An asparagine near the end of a helix, beside a run of acidic side chains, is the landmark of this site on 7,8-dihydroneopterin aldolase, a folate biosynthesis enzyme from Bacillota. We approach it with a helical minibinder of 89 residues. All structures and binding effects here are computed, and would need confirming by experiment.

Target sequence: MAKIMLNDMEFITKHGACPHEYEFDQKFKVDVFMYTDCVLEAGATDDLSLTINYADAYDVVADIMYGDHVDLLETLAFRIGTDLLNTYAVIDKVKVEVRKMQPPITGFNGTAAVEVTIKR

Starting binder: MTPEQKRRVAREAAAESPELAEIVEVLEAWGLDAAQTLVNVGAGQSGRLFRETRQAMRARGMTWDQQSAILSTISQNRDVIRRAARRNQ

The landmark is target N86, which the binder meets with F50, S72, S75 and R78. Binder arginines face target D59, D63 and D83, and a binder loop lies along target Y88 and A89. Every change below is made in the binder, and each mutant is built on, and compared with, the best design so far.

## Mutant 1: L27A, S46N, S72N

L27 has no lasting target contact, S46 grazes target D56 and T87, and S72 hydrogen-bonds to target N86. Looking at these changes, the predicted verdict is favorable, and all three are kept.

N72 retains that bond, N46 also brushes target Y88, and binder S75 gains a hydrogen bond to target N86. The longer amides may fit better, but we cannot divide the credit here.

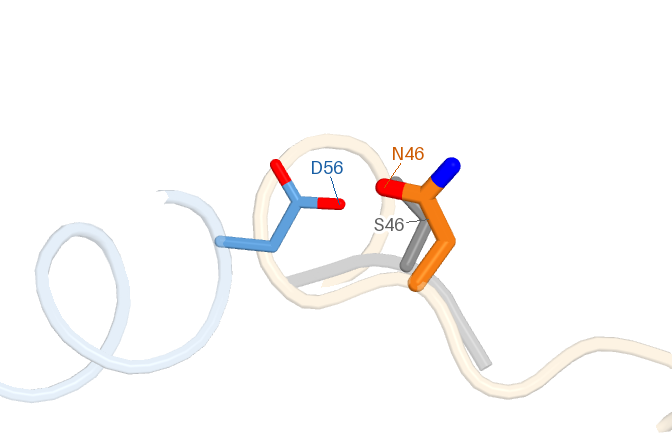
S46N near target D56, with the old side chain gray, the new one orange and the target blue. Throughout, dashed lines are the polar contacts of just the one model drawn; the text counts only contacts that most of the models share.

## Mutant 2: E28R, T37I, Q67S

These positions, in helices 2, 3 and 5, make no stable contact with the target. When it comes to changing them together, predicted binding stays about where it was, and the mutant is set aside.

The new side chains also stay off the target. A salt bridge to target D63 passes from binder R58 to R51, among small shifts that may cancel out.

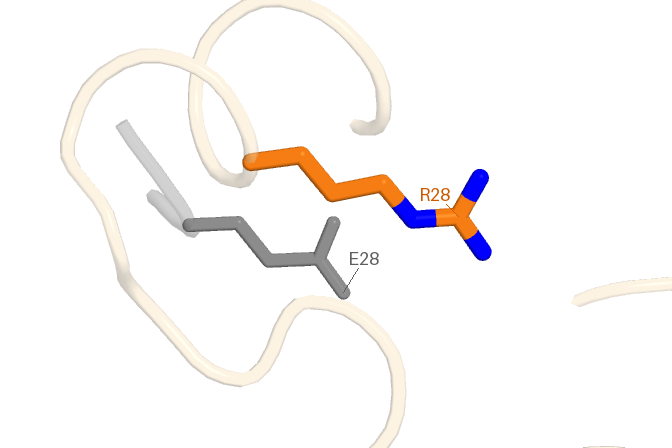
E28R, with no target residue close enough to draw.

## Mutant 3: G47R

G47, at the start of helix 4, hydrogen-bonds through its backbone to target Y88. G47R is expected to weaken binding severely, so glycine stays.

The binder can no longer be placed reliably on the target. Probably the helix approaches so closely here that a side chain has no room, even one whose charge suits the nearby aspartates.

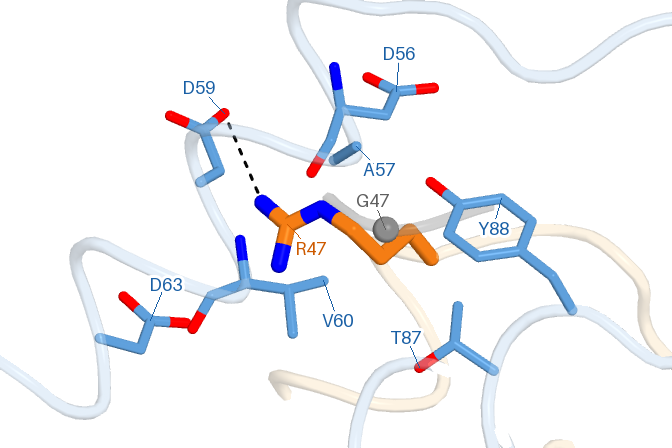
G47R among target residues including D56, V60, T87 and Y88.

## Mutant 4: E28R, T37I, Q45N

E28 and T37 lack steady target partners, while Q45, in the loop, rests against target Y88 and V90 and bonds to the backbone of target A89 and V90. Once these changes are in the sequence, predicted affinity is higher, and we carry all three forward.

R28 and I37 remain out of contact, and N45 forms a backbone-to-backbone hydrogen bond with target T87. A better seated loop is a plausible cause, though this mutant alone cannot establish it.

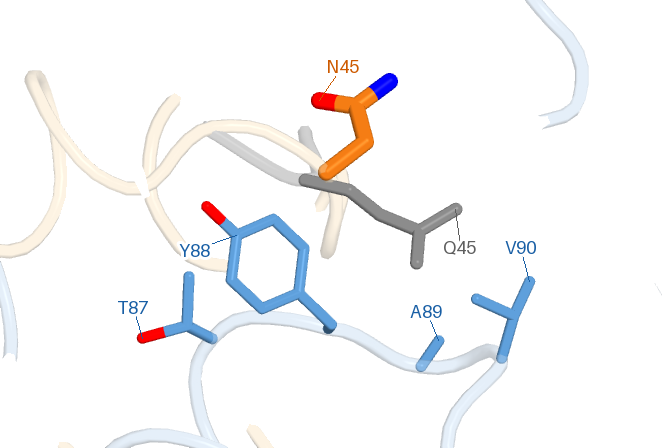
Q45N beside target T87, Y88, A89 and V90.

## Mutant 5: N40D, N46S, N72R

N40 has no steady partner, N46 brushes target D56, T87 and Y88, and N72 hydrogen-bonds to target N86. Applied to this binder, the set is predicted to be highly detrimental, and it is dropped.

R72 only grazes target N86, and binder S75 trades its bond to that side chain for one to the backbone. S46 loses touch with target Y88, while D40 adds negative charge to a binder facing an acidic site. Any of these could contribute.

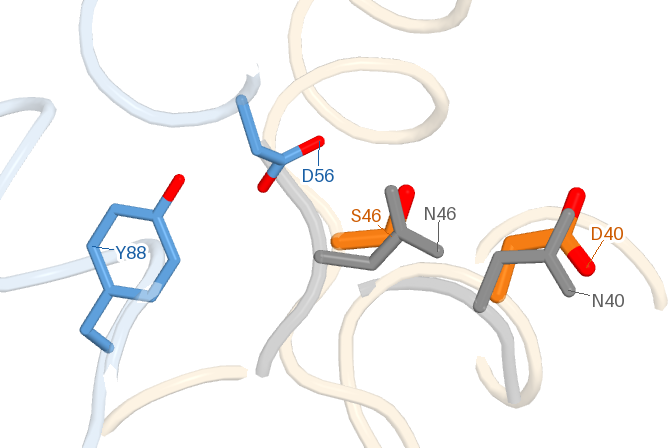
N46S and N40D, with target D56 and Y88.

## Mutant 6: G47K, R48E, L71Q

The G47 backbone bonds to target Y88, R48 lightly touches target D56 and D59, and L71 skims target N86. Looking at this trio, the computed verdict is strongly unfavorable.

No dependable complex emerges. Lysine may crowd position 47, as we suspect arginine does, and E48 may repel the target's aspartates.

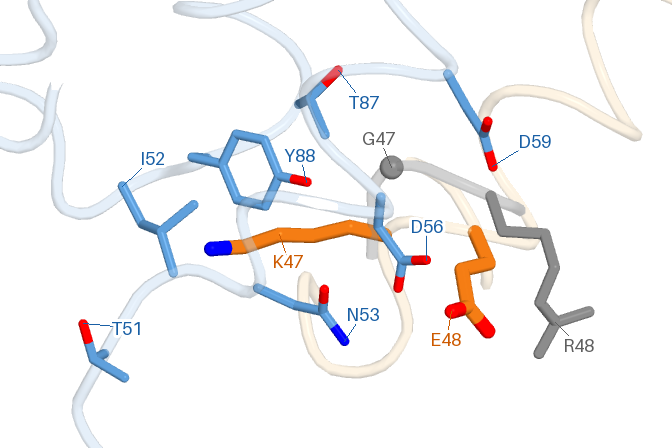
G47K and R48E laid onto the earlier design's pose, near target D56, D59, T87 and Y88.

## Mutant 7: N46R, G47A, S75Y

N46 lies lightly against target D56, T87 and Y88, G47 bonds to that tyrosine, and S75 sits against target N86 and hydrogen-bonds to it. With these three replaced, modelled binding gets much worse.

The binder's placement is again uncertain. Each change adds bulk at the interface, so crowding is likely, but we cannot tell whether alanine alone would be tolerated.

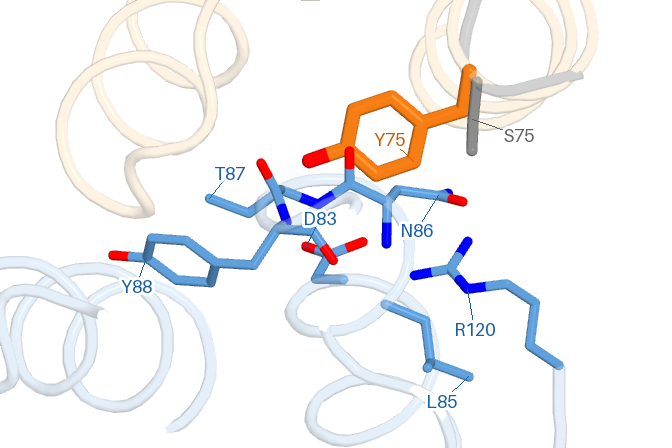
S75Y overlaid on the earlier design's pose, with target residues including D83, N86 and R120.

## Mutant 8: Q67S

Q67, in helix 5, holds no steady contact with the target. Q67S is expected to improve binding, and it joins the best design so far.

S67 has no target partner either, so its effect is presumably indirect. Binder R51 now reaches target V60, W64 reaches target T82, and R58 moves its salt bridge from target D63 to D68. Notice that this design differs from mutant 2 only by Q45N and fares better, which supports asparagine at 45.

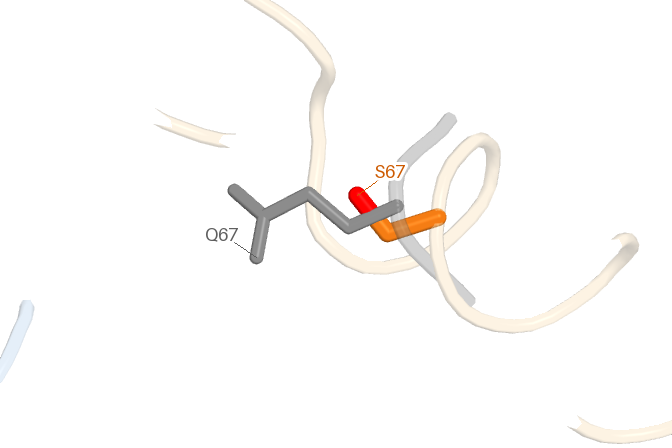
Q67S, with no target residue near enough to show.

## Mutant 9: F50H

F50, in helix 4, lies across target D83, N86 and T87. Once F50H is in the sequence, computed affinity is far lower, so phenylalanine stays.

Histidine keeps those neighbors and even adds hydrogen bonds to target D83 and T87, while binder W64 loses target T82. The new bonds probably fail to repay the cost of stripping water from a polar ring. A patch of polar residues can still prefer a nonpolar cover.

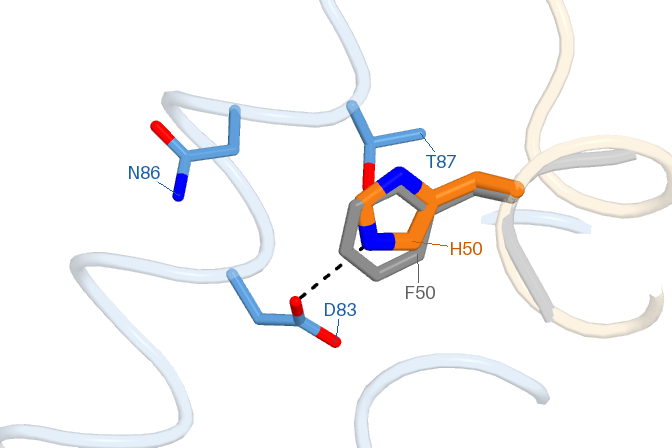
F50H against target D83, N86 and T87.

## Mutant 10: R51K, R54N, L71F

R51 spans target D59, V60 and D63, bonding to the backbone of the first and pairing with the charge of the last. R54 forms a salt bridge with target D83, and L71 skims target N86. Applied together, the changes are predicted to be detrimental.

K51 pairs with target D59 but gives up the backbone bond and the D63 bridge, and N54 hardly reaches target D83. Losing both arginines' reach probably outweighs any benefit from F71 settling against target N86.

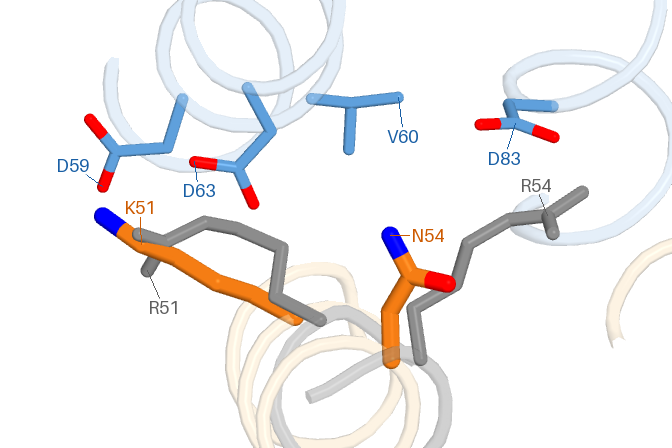
R51K and R54N, with target D59, V60, D63 and D83.

## Mutant 11: N45E, N46S, N72R

N45 shares a backbone hydrogen bond with target T87, N46 brushes target T87 and Y88, and N72 bonds to target N86. For this combination, the predicted verdict is unfavorable.

E45 shifts to target Y88 and A89, binder G44 loses its backbone bond to target A89, and R72 fails to hold the bond to target N86. Both loop and helix may bear some of the cost.

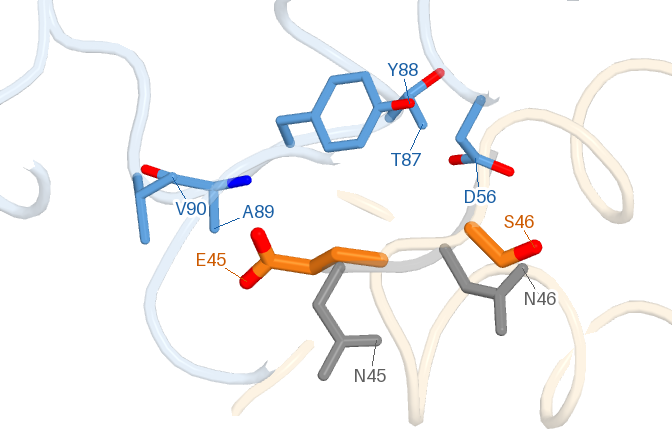
N45E and N46S near target D56, T87, Y88, A89 and V90.

## Mutant 12: N45I, F50A, R54Y

N45 bonds to the backbone of target T87, F50 covers target D83, N86 and T87, and R54 pairs with target D83. When it comes to these changes, predicted binding gets far worse.

There is no trustworthy structure to inspect. Removing both the ring at 50 and the charge at 54 plausibly strips helix 4 of much of its grip.

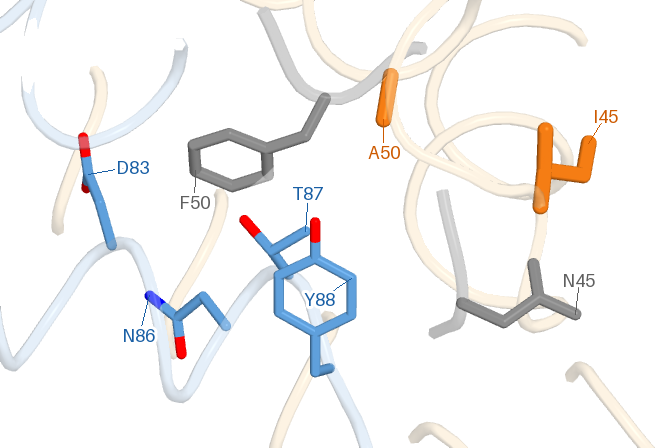
N45I and F50A laid onto the earlier design's pose, with target D83, N86, T87 and Y88.

## Mutant 13: N46S

N46 makes only glancing contact with target T87 and Y88. Restoring the original serine is expected to weaken binding, so asparagine remains.

S46 grazes target D56 and T87, and the backbone of binder G47 and R48 bonds to target D56. Meanwhile, binder G44 and N45 lose their backbone bonds to target A89 and T87. N46 therefore seems to matter by shaping the loop.

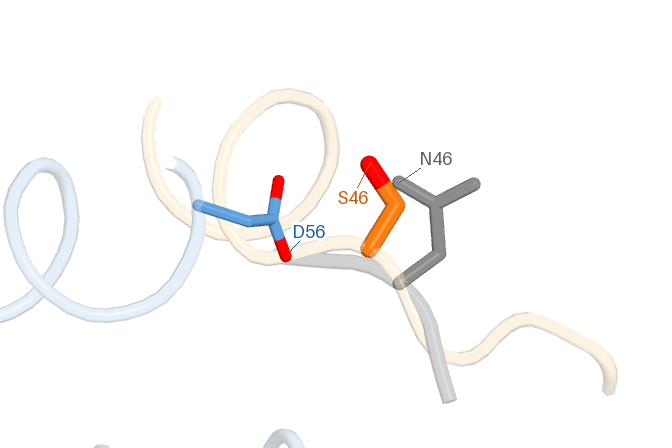
N46S beside target D56.

## Mutant 14: L71P

L71, within helix 5, just reaches target N86. Once L71P is in the sequence, modelled affinity is lower.

Proline sits more closely on target N86, and binder W64 and D65 gain polar links to target D83 and R79, respectively. These contacts do not explain the loss, but proline's tendency to disrupt helices might.

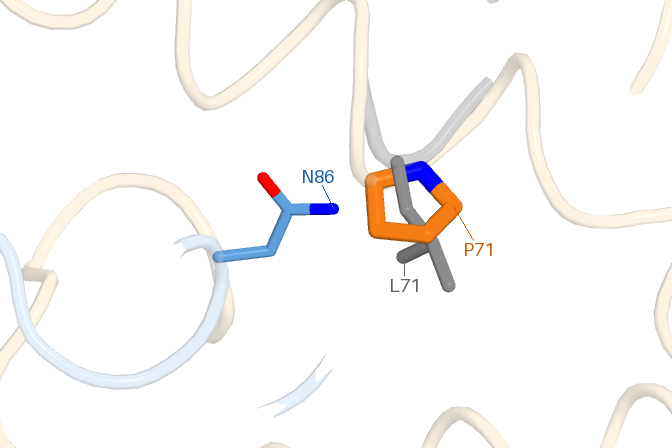
L71P next to target N86.

## Mutant 15: R78K

Binder R78 bonds to the backbone of target N86 and leans on target A89, close to the like charge of target R120. Applied to this binder, R78K is predicted to be detrimental.

Lysine keeps both contacts and adds a bond to the backbone of target T87. However, binder G44 and N45 lose their backbone pairing with the target, which may again be the cost.

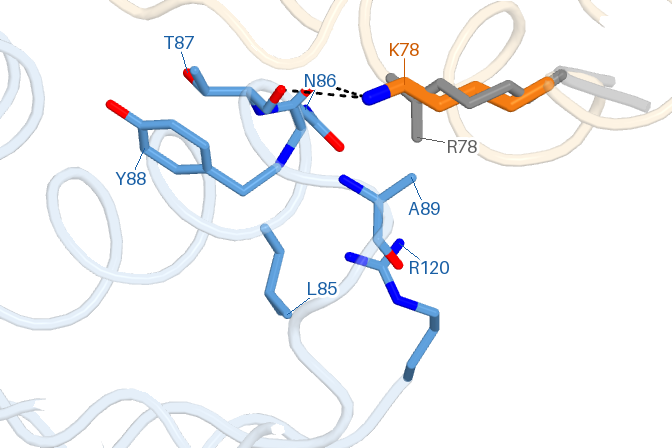
R78K with target residues including N86, T87, A89 and R120.

## Mutant 16: R48K, Q55F, R58N

Along helix 4, R48 grazes target D56, Q55 grazes target D63, and R58 forms a salt bridge with target D68. Looking at these changes, the computed verdict is about neutral, and they are not kept.

K48 gains a salt bridge to target D56, while F55 and N58 have no stable partners. One peripheral charge pair may simply replace another.

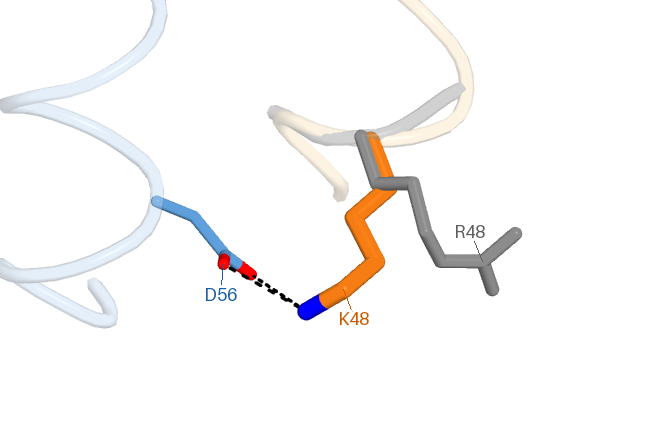
R48K near target D56.

## Mutant 17: N45S, G47E, W64F

N45 pairs with the backbone of target T87, and G47 lightly touches target D56, V60, T87 and Y88. Binder W64 rests on target F78, R79 and T82. With all three changed, predicted binding gets much worse.

No convincing bound arrangement is found, as with every replacement of G47 tried. That makes E47 the leading suspect and leaves the effect of the smaller ring at 64 unknown.

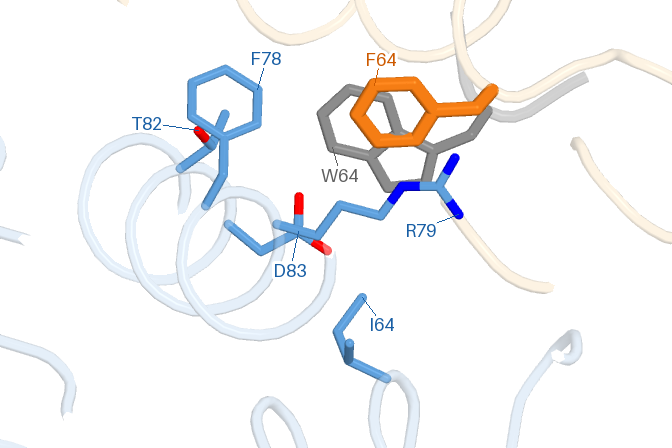
W64F overlaid on the earlier design's pose, with target I64, F78, R79, T82 and D83.

## Mutant 18: G44I, F50N, R54N

G44 pairs with the backbone of target A89, F50 covers target D83, N86 and T87, and R54 bridges to target D83. These changes are expected to weaken binding greatly.

I44 leaves the target, N50 holds only target T87, and N54 reduces the salt bridge to a hydrogen bond. Binder N45 and S75 also lose hydrogen bonds, so the damage is probably shared across the interface.

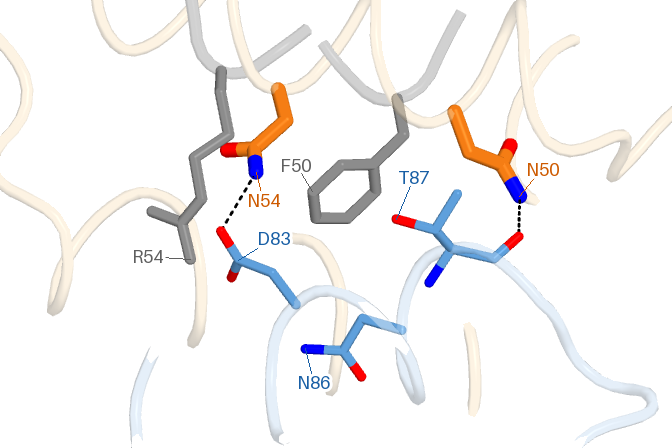
F50N and R54N facing target D83, N86 and T87.

## What this target wants

The best design overall is mutant 8, which carries L27A, E28R, T37I, Q45N, S46N, Q67S and S72N. It is predicted to bind far better than the starting binder, with a confidently modelled interface.

Final binder: MTPEQKRRVAREAAAESPELAEIVEVARAWGLDAAQILVNVGAGNNGRLFRETRQAMRARGMTWDQSSAILNTISQNRDVIRRAARRNQ

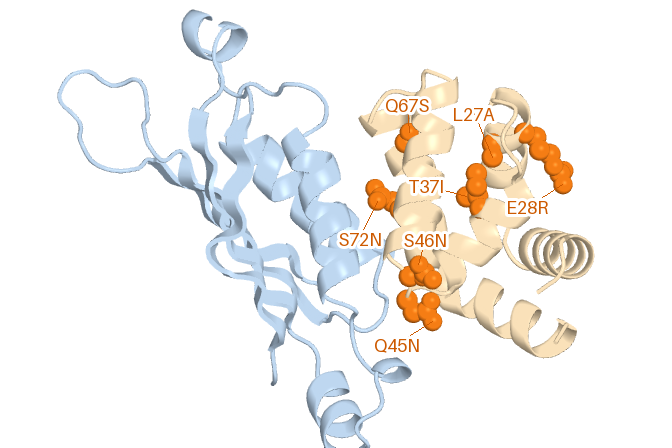
The whole final complex, with the target pale blue, the binder pale orange and the side chains that differ from the start as orange spheres.

The predictions favor a nonpolar aromatic ring at binder position 50, over target D83, N86 and T87, and glycine at 47, where space appears tight. Single changes support both. They also favor asparagines at 45 and 46, in a loop where G44 and N45 pair with the backbone of target A89 and T87.

Around target N86, the favored design uses the compact hydrogen-bonding side chains N72 and S75, with arginine preferred to lysine at 78. Binder R51 and R54 pair with target D63 and D83, and the broad ring of W64 covers target F78, R79 and T82. Apart from R78, these residues are tested only in combinations, so their individual worth is less certain. Positions 48, 55 and 58 appear more forgiving, and serine is favored over glutamine at 67 without any steady contact.

The predictions argue against a side chain at 47, a polar or small residue at 50, proline at 71, and changes that undo the loop's backbone pairing, even when they bring new hydrogen bonds.